Editing a nanobody against the toxin HigB

The target is a bacterial HigB family toxin from a type II toxin-antitoxin system: MRIISNRALVEFAQTHPQAQSVLQGWRQVIEKNSFANWAQLKKTFNSVDKVADLAVFDVGGNKYRIIAYIRFEKQILYIKAVLTHSEYDKGAWKS

The starting binder is a nanobody, numbered sequentially like the target: QVQLQESGGGLVQPGGSLRLSCAASGSTSNHILMGWYRQTPGNQRELVATIFSDGYTEYADSLKGRFTISRENAENTVYLQMNSLKPEDTAIYYCKYVGFRVGSDDPDYWGQGTQVTVSS

Predicted complex (target, then binder):
């Protein structure tokens, strides 16, 4: 599955260097796999949540959230936000 | 920061056509998608069409085949071609810009709206 845009991961890691390896690990799993639908995605990412039209990934042992649009028919994931757990709980990403 | 300028609205007879334009300016390098929403009095804004940064398009099911979203190569201007217009298409049409979040800033922006009126 292709990721648009890796820039969102890079910029988050600039202010959160401890997240770098976790985010790149997540990226590699997404890029090396094809997920035909939500059920297949959830087999690999069993804590992933669907909130409206967004996928919410819990990464790094609940430390971070990746918010994305997923188009299964195109095999593309569009990163909307990368957040700490506390930033996610504040809900600013829902605009 | 992003500013959106909509144009192309107006009065049209049933069965007619209009082309809406939305030009984005400012810091647009975080672009994910742009889209069109519409709103009638007393109702929430509803999705009309979206176009993603890679050119992938989506439409509201009820509008497929009548409306077409497109983009200039520079990613700064999107168009909504509206054909076979009906009185129920009368609404304020809003352009939306969706970017990925950088820092604490809200990455999403709305246009001011342009009125489309289809008189019966």
């Amino acid at each position: 599955m292709r990721i648009i845009s890796n820039r969102a991961l890079v910029e988050f890691a600039q202010t959160h260097p401890q997240a770098q390896s976790v985010l790149q690990g997540w990226r590699q799993v997404i890029e090396k796999n094809s997920f035909a639908n939500w059920a297949q995605l959830k087999k690999t990412f069993n804590s992933v949540d669907k909130v409206a039209d967004l996928a919410v990934f819990d990464v790094g042992g609940n430390k971070y959230r990746i918010i994305a649009y997923i188009r299964f028919e195109k095999q593309i994931l569009y990163i909307k936000a990368v957040l700490t757990h506390s930033e996610y709980d504040k809900g600013a990403w829902k605009s | 920061q992003v500013q959106l300028q909509e144009s192309g609205g107006g009065l049209v007879q049933p069965g007619g056509s209009l082309r809406l334009s939305c030009a984005a300016s400012g810091s647009t390098s975080n672009h994910i998608l742009m889209g069109w929403y519409r709103q009638t009095p007393g109702n929430q804004r509803e999705l009309v069409a979206t176009i993603f940064s890679d050119g992938y398009t989506e439409y509201a099911d009820s509008l497929k085949g009548r409306f077409t979203i497109s983009r200039e190569n520079a990613e700064n201007t999107v168009y909504l071609q509206m054909n076979s217009l009906k009185p129920e298409d009368t609404a304020i049409y809003y352009c939306k810009y969706v970017g990925f979040r950088v820092g604490s800033d809200d990455p999403d922006y709305w246009g001011q709206g342009t009125q489309v009126t289809v008189s019966s």

All structures and binding effects here are computed, not measured.

1. Does editing the binder's isoleucine 32 to valine and leucine 33 to isoleucine gain or lose affinity relative to the parent, the best design so far? Prediction: it loses a great deal. In CDR1, Ile32 rests against the target's Tyr69, Tyr78 and Lys80, and Leu33 against Tyr69. The variant cannot be placed reliably, so this patch may be sensitive even to small changes in shape.

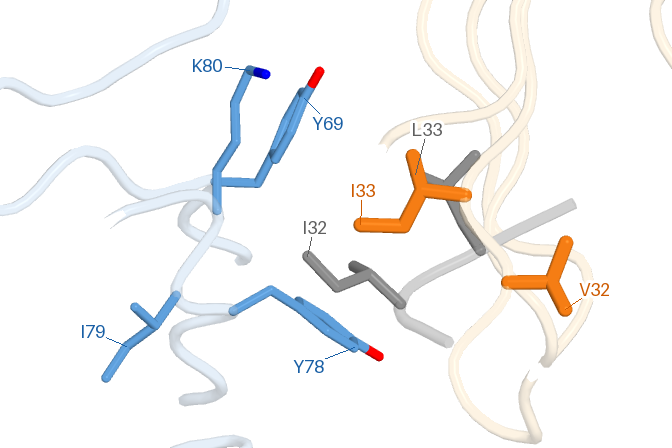
Isoleucine 32 to valine and leucine 33 to isoleucine, with old side chains gray, new ones orange, and target Tyr69, Tyr78 and Lys80 blue. Dashes in these pictures mark polar contacts in a single prediction; a bond that most other predictions lack is treated as absent in the text.

2. Are phenylalanine 100 to glutamate and arginine 101 to isoleucine, both in CDR3, a help or a hindrance? Prediction: a help, and this design becomes the parent. Phe100 lay against the target's Arg7, Ala8 and Lys80; Glu100 keeps Ala8 and hydrogen-bonds to Ser5. Ile101 preserves the backbone hydrogen bond to target Lys80 and adds contact with Trp93. Either edit could be responsible for the gain, which comes despite binder Ser29 losing a hydrogen bond to target Arg7.

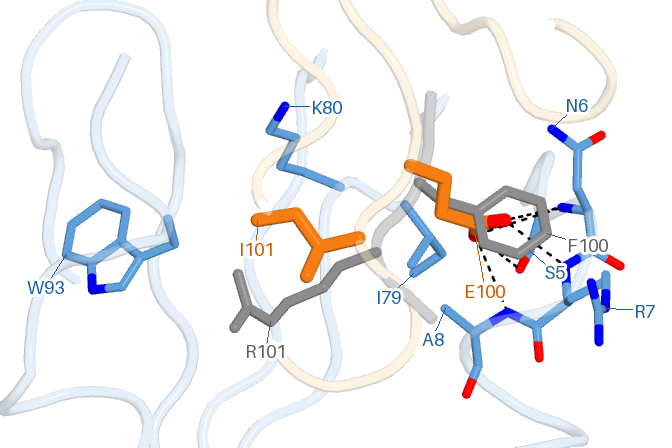
Phenylalanine 100 to glutamate and arginine 101 to isoleucine, with target Ser5, Arg7, Ala8, Lys80 and Trp93.

3. What is the impact of tyrosine 56 to leucine with aspartate 108 to asparagine? Prediction: strongly negative. Tyr56 in CDR2 touches the target's Arg71 and Lys74 and hydrogen-bonds to Glu73, while Asp108 in CDR3 forms a salt bridge with Lys80. The edits remove both the hydroxyl and the charge, and no dependable pose emerges.

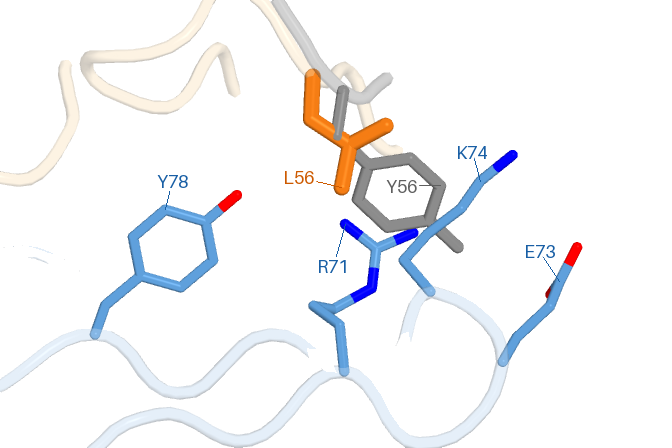
Tyrosine 56 to leucine, with target Arg71, Glu73 and Lys74.

4. With glutamate 100 to aspartate and proline 107 to glutamate, does the binder hold more tightly or more loosely? Prediction: far more loosely, with no trustworthy placement. Aspartate may be too short for Glu100's hydrogen bond to target Ser5. Pro107 only grazes target Lys80, but its ring may help shape CDR3.

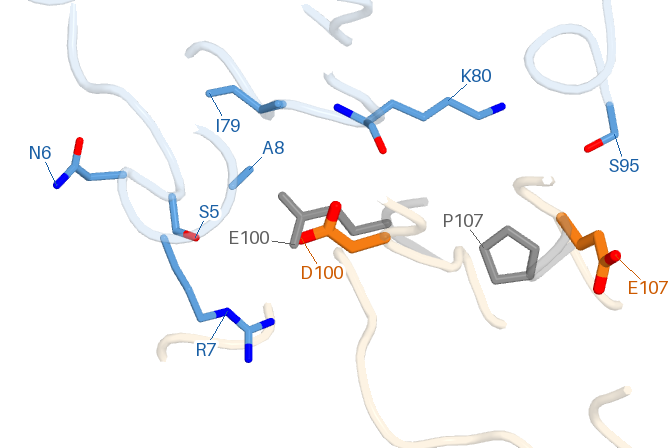
Glutamate 100 to aspartate and proline 107 to glutamate, with target Ser5, Ala8 and Lys80.

5. Is binding preserved, improved or reduced after tyrosine 56 to glutamine and aspartate 108 to glutamate? Prediction: greatly reduced, and the pose is uncertain. Glutamine lacks the ring that lies against target Arg71 and Lys74. Glutamate keeps the charge, but its extra length may not suit the salt bridge to target Lys80.

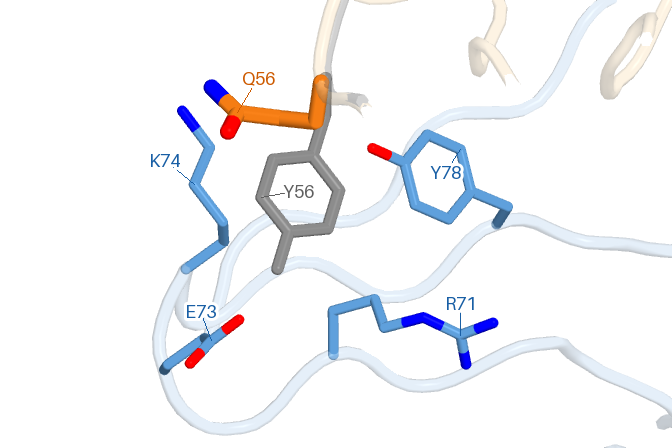
Tyrosine 56 to glutamine, laid onto the parent's pose, with target Arg71, Glu73 and Lys74.

6. Do isoleucine 32 to histidine and phenylalanine 52 to tryptophan gain or lose affinity? Prediction: they lose heavily. Ile32 and CDR2's Phe52 both lean on the target's Tyr69 and Tyr78, and Phe52 also meets Arg71. The variant finds no convincing position, perhaps because a polar ring and a larger one fit this shared surface poorly.

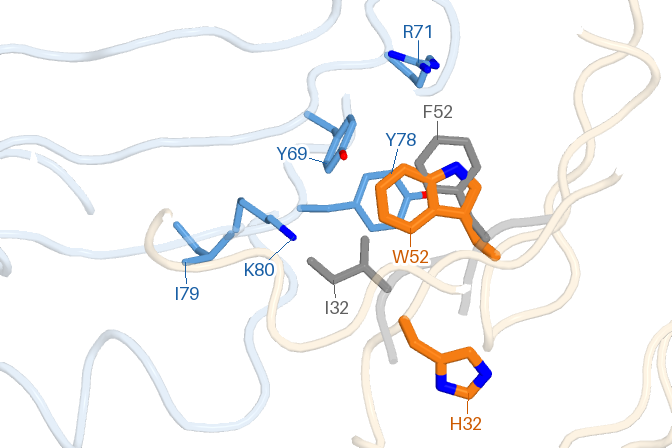
Isoleucine 32 to histidine and phenylalanine 52 to tryptophan, laid onto the parent's pose, with target Tyr69, Arg71 and Tyr78.

7. What is the verdict on asparagine 30 to tyrosine with tyrosine 56 to glutamine? Prediction: a hindrance. Tyr30 in CDR1 settles against target Arg7, which Asn30 only brushed. Gln56, however, makes just glancing contacts and loses the hydrogen bond to target Glu73, and binder Glu58 loses its salt bridge to target Arg71. The CDR2 losses plausibly outweigh the new contact.

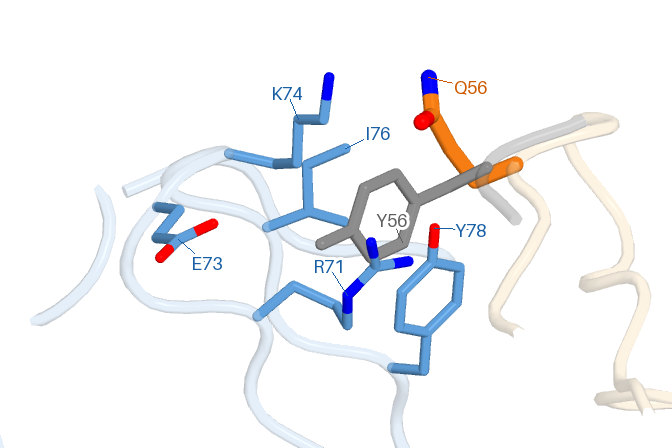
Tyrosine 56 to glutamine, with target Arg71, Glu73, Lys74, Ile76 and Tyr78.

8. How does glutamate 58 to alanine affect binding? Prediction: very negatively. Glu58 in CDR2 forms a salt bridge with target Arg71, whereas alanine makes no lasting contact. This lone edit suggests that the bridge is worth much more than any relief from repulsion by the target's nearby Glu73.

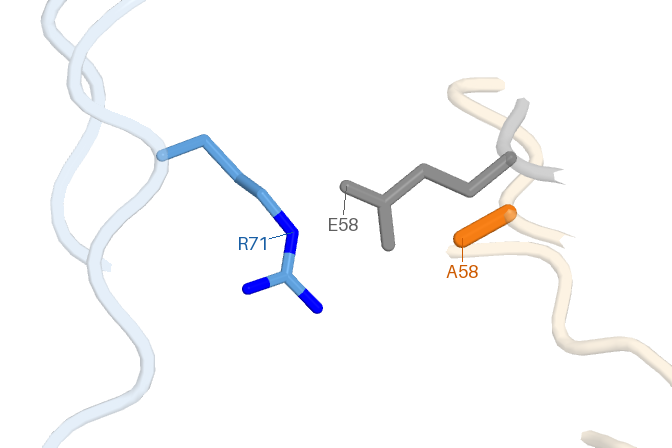
Glutamate 58 to alanine, with target Arg71.

9. Do isoleucine 101 to glycine and aspartate 106 to glutamate make binding tighter or looser? Prediction: tighter, and this design is the new parent. Gly101 gives up contact with the target's Ala81 and Trp93, but its backbone now hydrogen-bonds to Val82 as well as Lys80. Glu106, like the aspartate, only skims the target, while binder Asp105 gains contact with target Ala92. Glycine may let CDR3 pair more closely with the target's strand, though neither edit is tested alone.

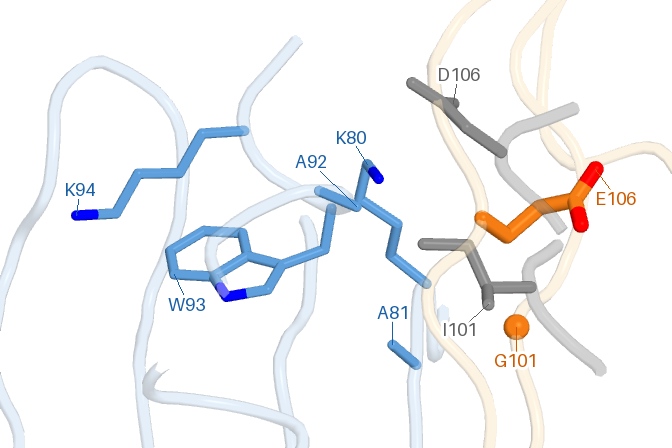
Isoleucine 101 to glycine and aspartate 106 to glutamate, with target Lys80, Ala81, Ala92 and Trp93.

10. Is binding preserved, improved or reduced by phenylalanine 52 to tryptophan with tyrosine 56 to lysine? Prediction: reduced. Trp52 keeps the target's Arg71 and Tyr78 but trades Tyr69 for Ile70. Lys56 forms a salt bridge with target Glu73 and loses Lys74. The binder also adopts a different pose, so the new charge pair may come at the expense of overall fit.

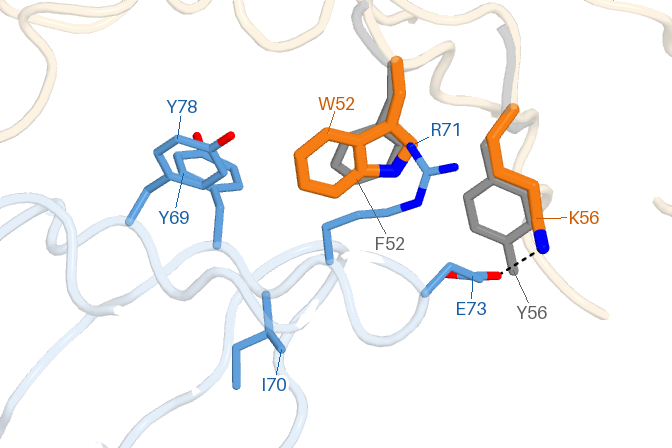
Phenylalanine 52 to tryptophan and tyrosine 56 to lysine, with the old binder laid onto the new pose, beside target Tyr69, Ile70, Arg71, Glu73 and Tyr78.

11. Does the design with serine 53 to proline and glycine 103 to asparagine gain or lose affinity? Prediction: it loses a lot, and its placement is unreliable. Ser53 in CDR2 is only lightly in touch with target Ile4 and Tyr78, but proline could distort the loop. Gly103 in CDR3 shares a backbone hydrogen bond with target Val82, where a side chain may not fit.

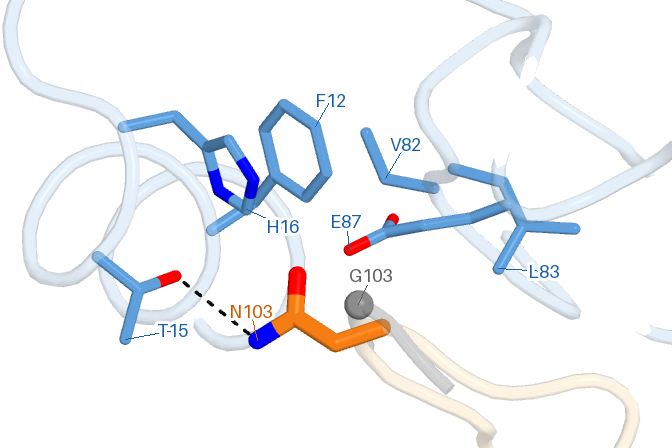
Glycine 103 to asparagine, with target Phe12, Val82 and Leu83.

12. Does aspartate 54 to tyrosine, together with glycine 103 to asparagine, help or hinder? Prediction: it hinders severely, again without a credible pose. Asp54 in CDR2 sits against target Ile4 and hydrogen-bonds to Tyr78, an arrangement a bulky ring could disrupt. Asn103 is shared with the previous design, which makes it a suspect without isolating it.

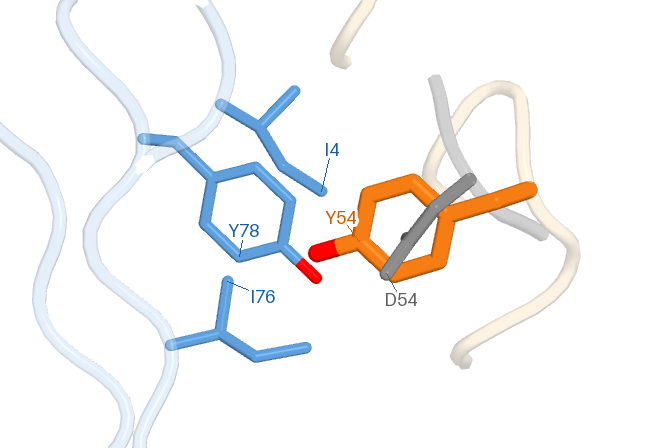
Aspartate 54 to tyrosine, laid onto the parent's pose, with target Ile4, Ile76 and Tyr78.

13. What is the impact of valine 102 to arginine? Prediction: sharply negative. Val102 in CDR3 nestles against Ala8, Glu11 and Phe12 on a target helix. Arginine makes a salt bridge with Glu11, but loses Ala8 and Phe12 and brings its positive charge near target Arg7. A compact hydrophobic group seems to suit this spot better.

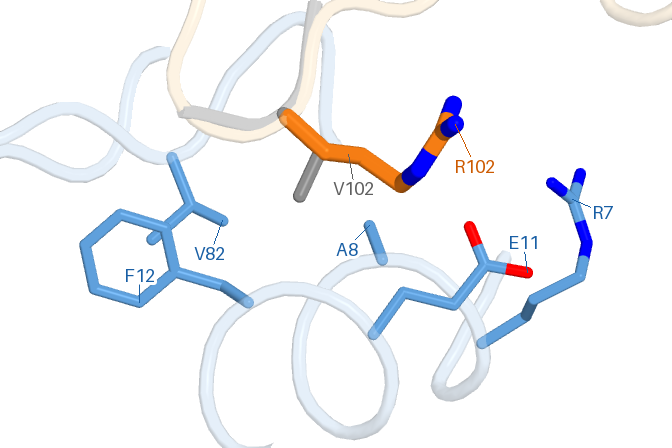
Valine 102 to arginine, with target Arg7, Ala8, Glu11 and Phe12.

14. Does isoleucine 32 to tryptophan bind more tightly or more loosely than the parent? Prediction: much more loosely. Ile32 touches target Tyr69, and with tryptophan the complex cannot be modelled convincingly. Alongside the valine and histidine designs, this suggests a site that prefers isoleucine's particular shape.

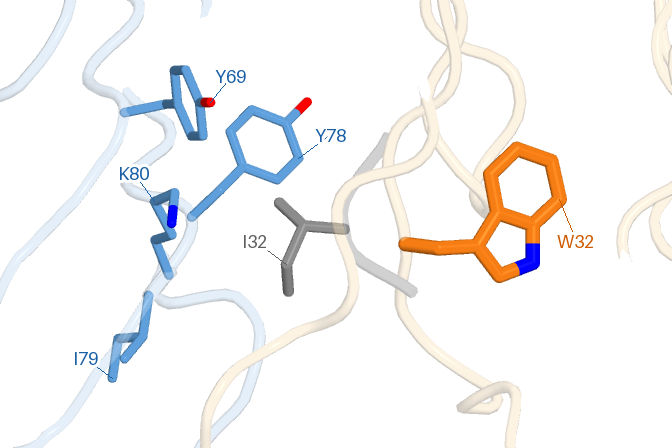
Isoleucine 32 to tryptophan, laid onto the parent's pose, with target Tyr69, Tyr78 and Lys80.

15. Is binding preserved, improved or reduced after leucine 33 to tyrosine? Prediction: greatly reduced. Both side chains lie against target Tyr69, so the contacts do not explain the drop.

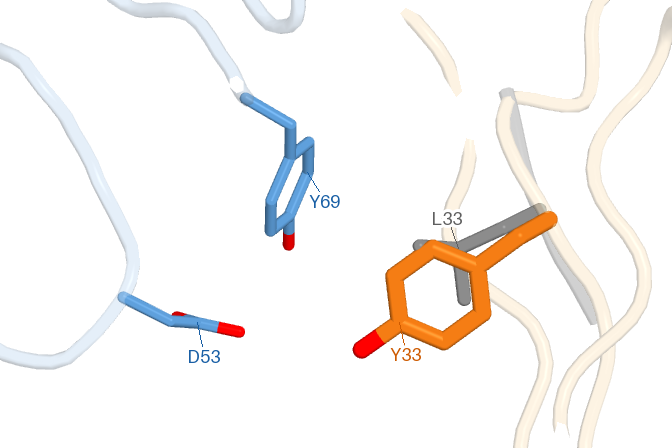
Leucine 33 to tyrosine, with target Asp53 and Tyr69.

16. Does glycine 99 to proline gain or lose affinity? Prediction: it gains, and this design becomes the parent. Either residue only grazes target Lys80, so proline may act by steadying CDR3. Elsewhere, binder Ile32 picks up target Ile79 and Lys80, and binder Asp108 trades its packing against target Ser95 for a backbone hydrogen bond. Binder Tyr56 loses its hydrogen bond to target Glu73.

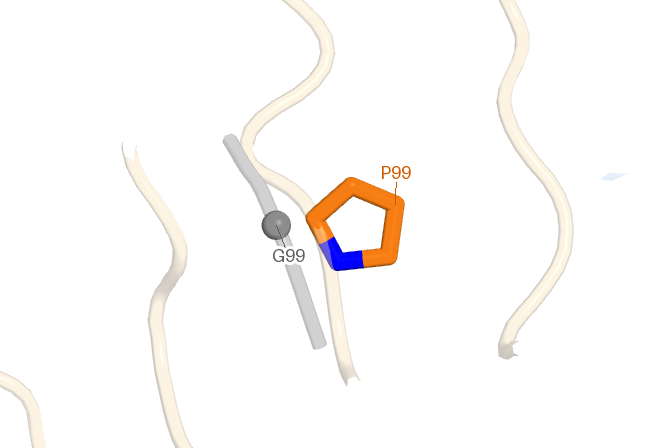
Glycine 99 to proline, with no target residue close enough to draw.

17. Is valine 98 to glutamine a help or a hindrance? Prediction: a major hindrance. Val98 in CDR3 touches the target's Tyr69 and Lys80; glutamine hydrogen-bonds to Tyr69 but leaves Lys80. Binder Phe52, Pro107 and Asp108 also lose contacts, although Asn30 gains a hydrogen bond to target Arg7. The longer, polar side chain probably unsettles the surrounding fit.

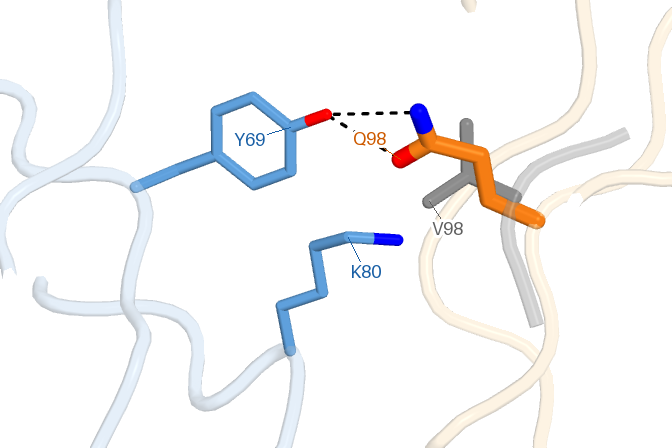
Valine 98 to glutamine, with target Tyr69 and Lys80.

18. How do phenylalanine 52 to glutamine and glutamate 106 to isoleucine affect binding? Prediction: very negatively. Gln52 hydrogen-bonds to target Arg71 but abandons Tyr69 and Tyr78, and Ile106 loses even glutamate's faint contacts. The pose changes too. Losing the aromatic packing is a plausible cause, though the edits are not separated.

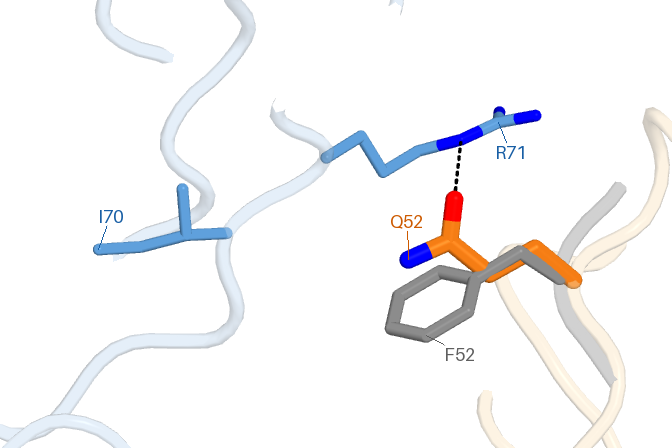
Phenylalanine 52 to glutamine, with the old binder laid onto the new pose, beside target Ile70 and Arg71.

The best design is number 16, predicted to bind far better than the starting nanobody, with a confidently modelled interface. It carries glycine 99 to proline, phenylalanine 100 to glutamate, arginine 101 to glycine and aspartate 106 to glutamate, all in CDR3.

Its sequence is: QVQLQESGGGLVQPGGSLRLSCAASGSTSNHILMGWYRQTPGNQRELVATIFSDGYTEYADSLKGRFTISRENAENTVYLQMNSLKPEDTAIYYCKYVPEGVGSDEPDYWGQGTQVTVSS

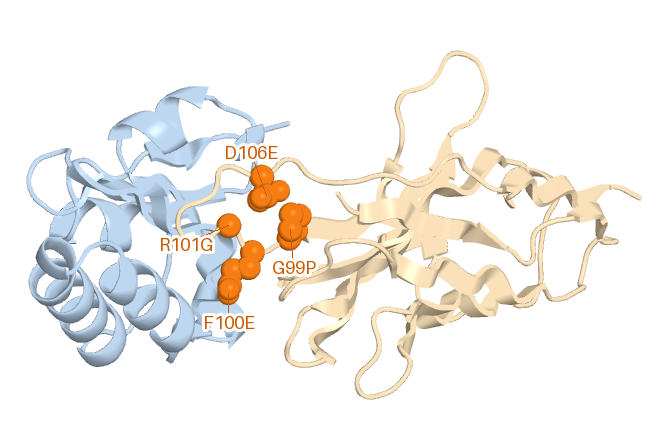
The whole final complex, with the target pale blue, the binder pale orange and side chains that differ from the start as orange spheres.

So what does this target want? The predictions favor covering its surface around Tyr69 and Tyr78 with closely fitting hydrophobic side chains: the binder's Ile32, Leu33, Phe52 and Val98. They favor Tyr56 against target Arg71 and Lys74, and compact Val102 against target Ala8 and Phe12.

Acidic binder residues supply the charge pairs: Glu58 with target Arg71, Asp108 with Lys80 and, in the best design, Glu100 with Arg7. Binder Asp54 hydrogen-bonds to target Tyr78, and Asp105 to the target's backbone from Gly91 to Trp93. In CDR3, the predictions favor proline at 99 and glycines at 101 and 103, whose backbones pair with the target's strand at Lys80 and Val82.

The things to avoid are larger rings at binder positions 32, 33 and 52, removing the charge at 58, and trading snug packing at 98 or 102 for a new hydrogen bond or salt bridge. Advice on positions edited only in pairs, including 52, 56 and 103, is less certain.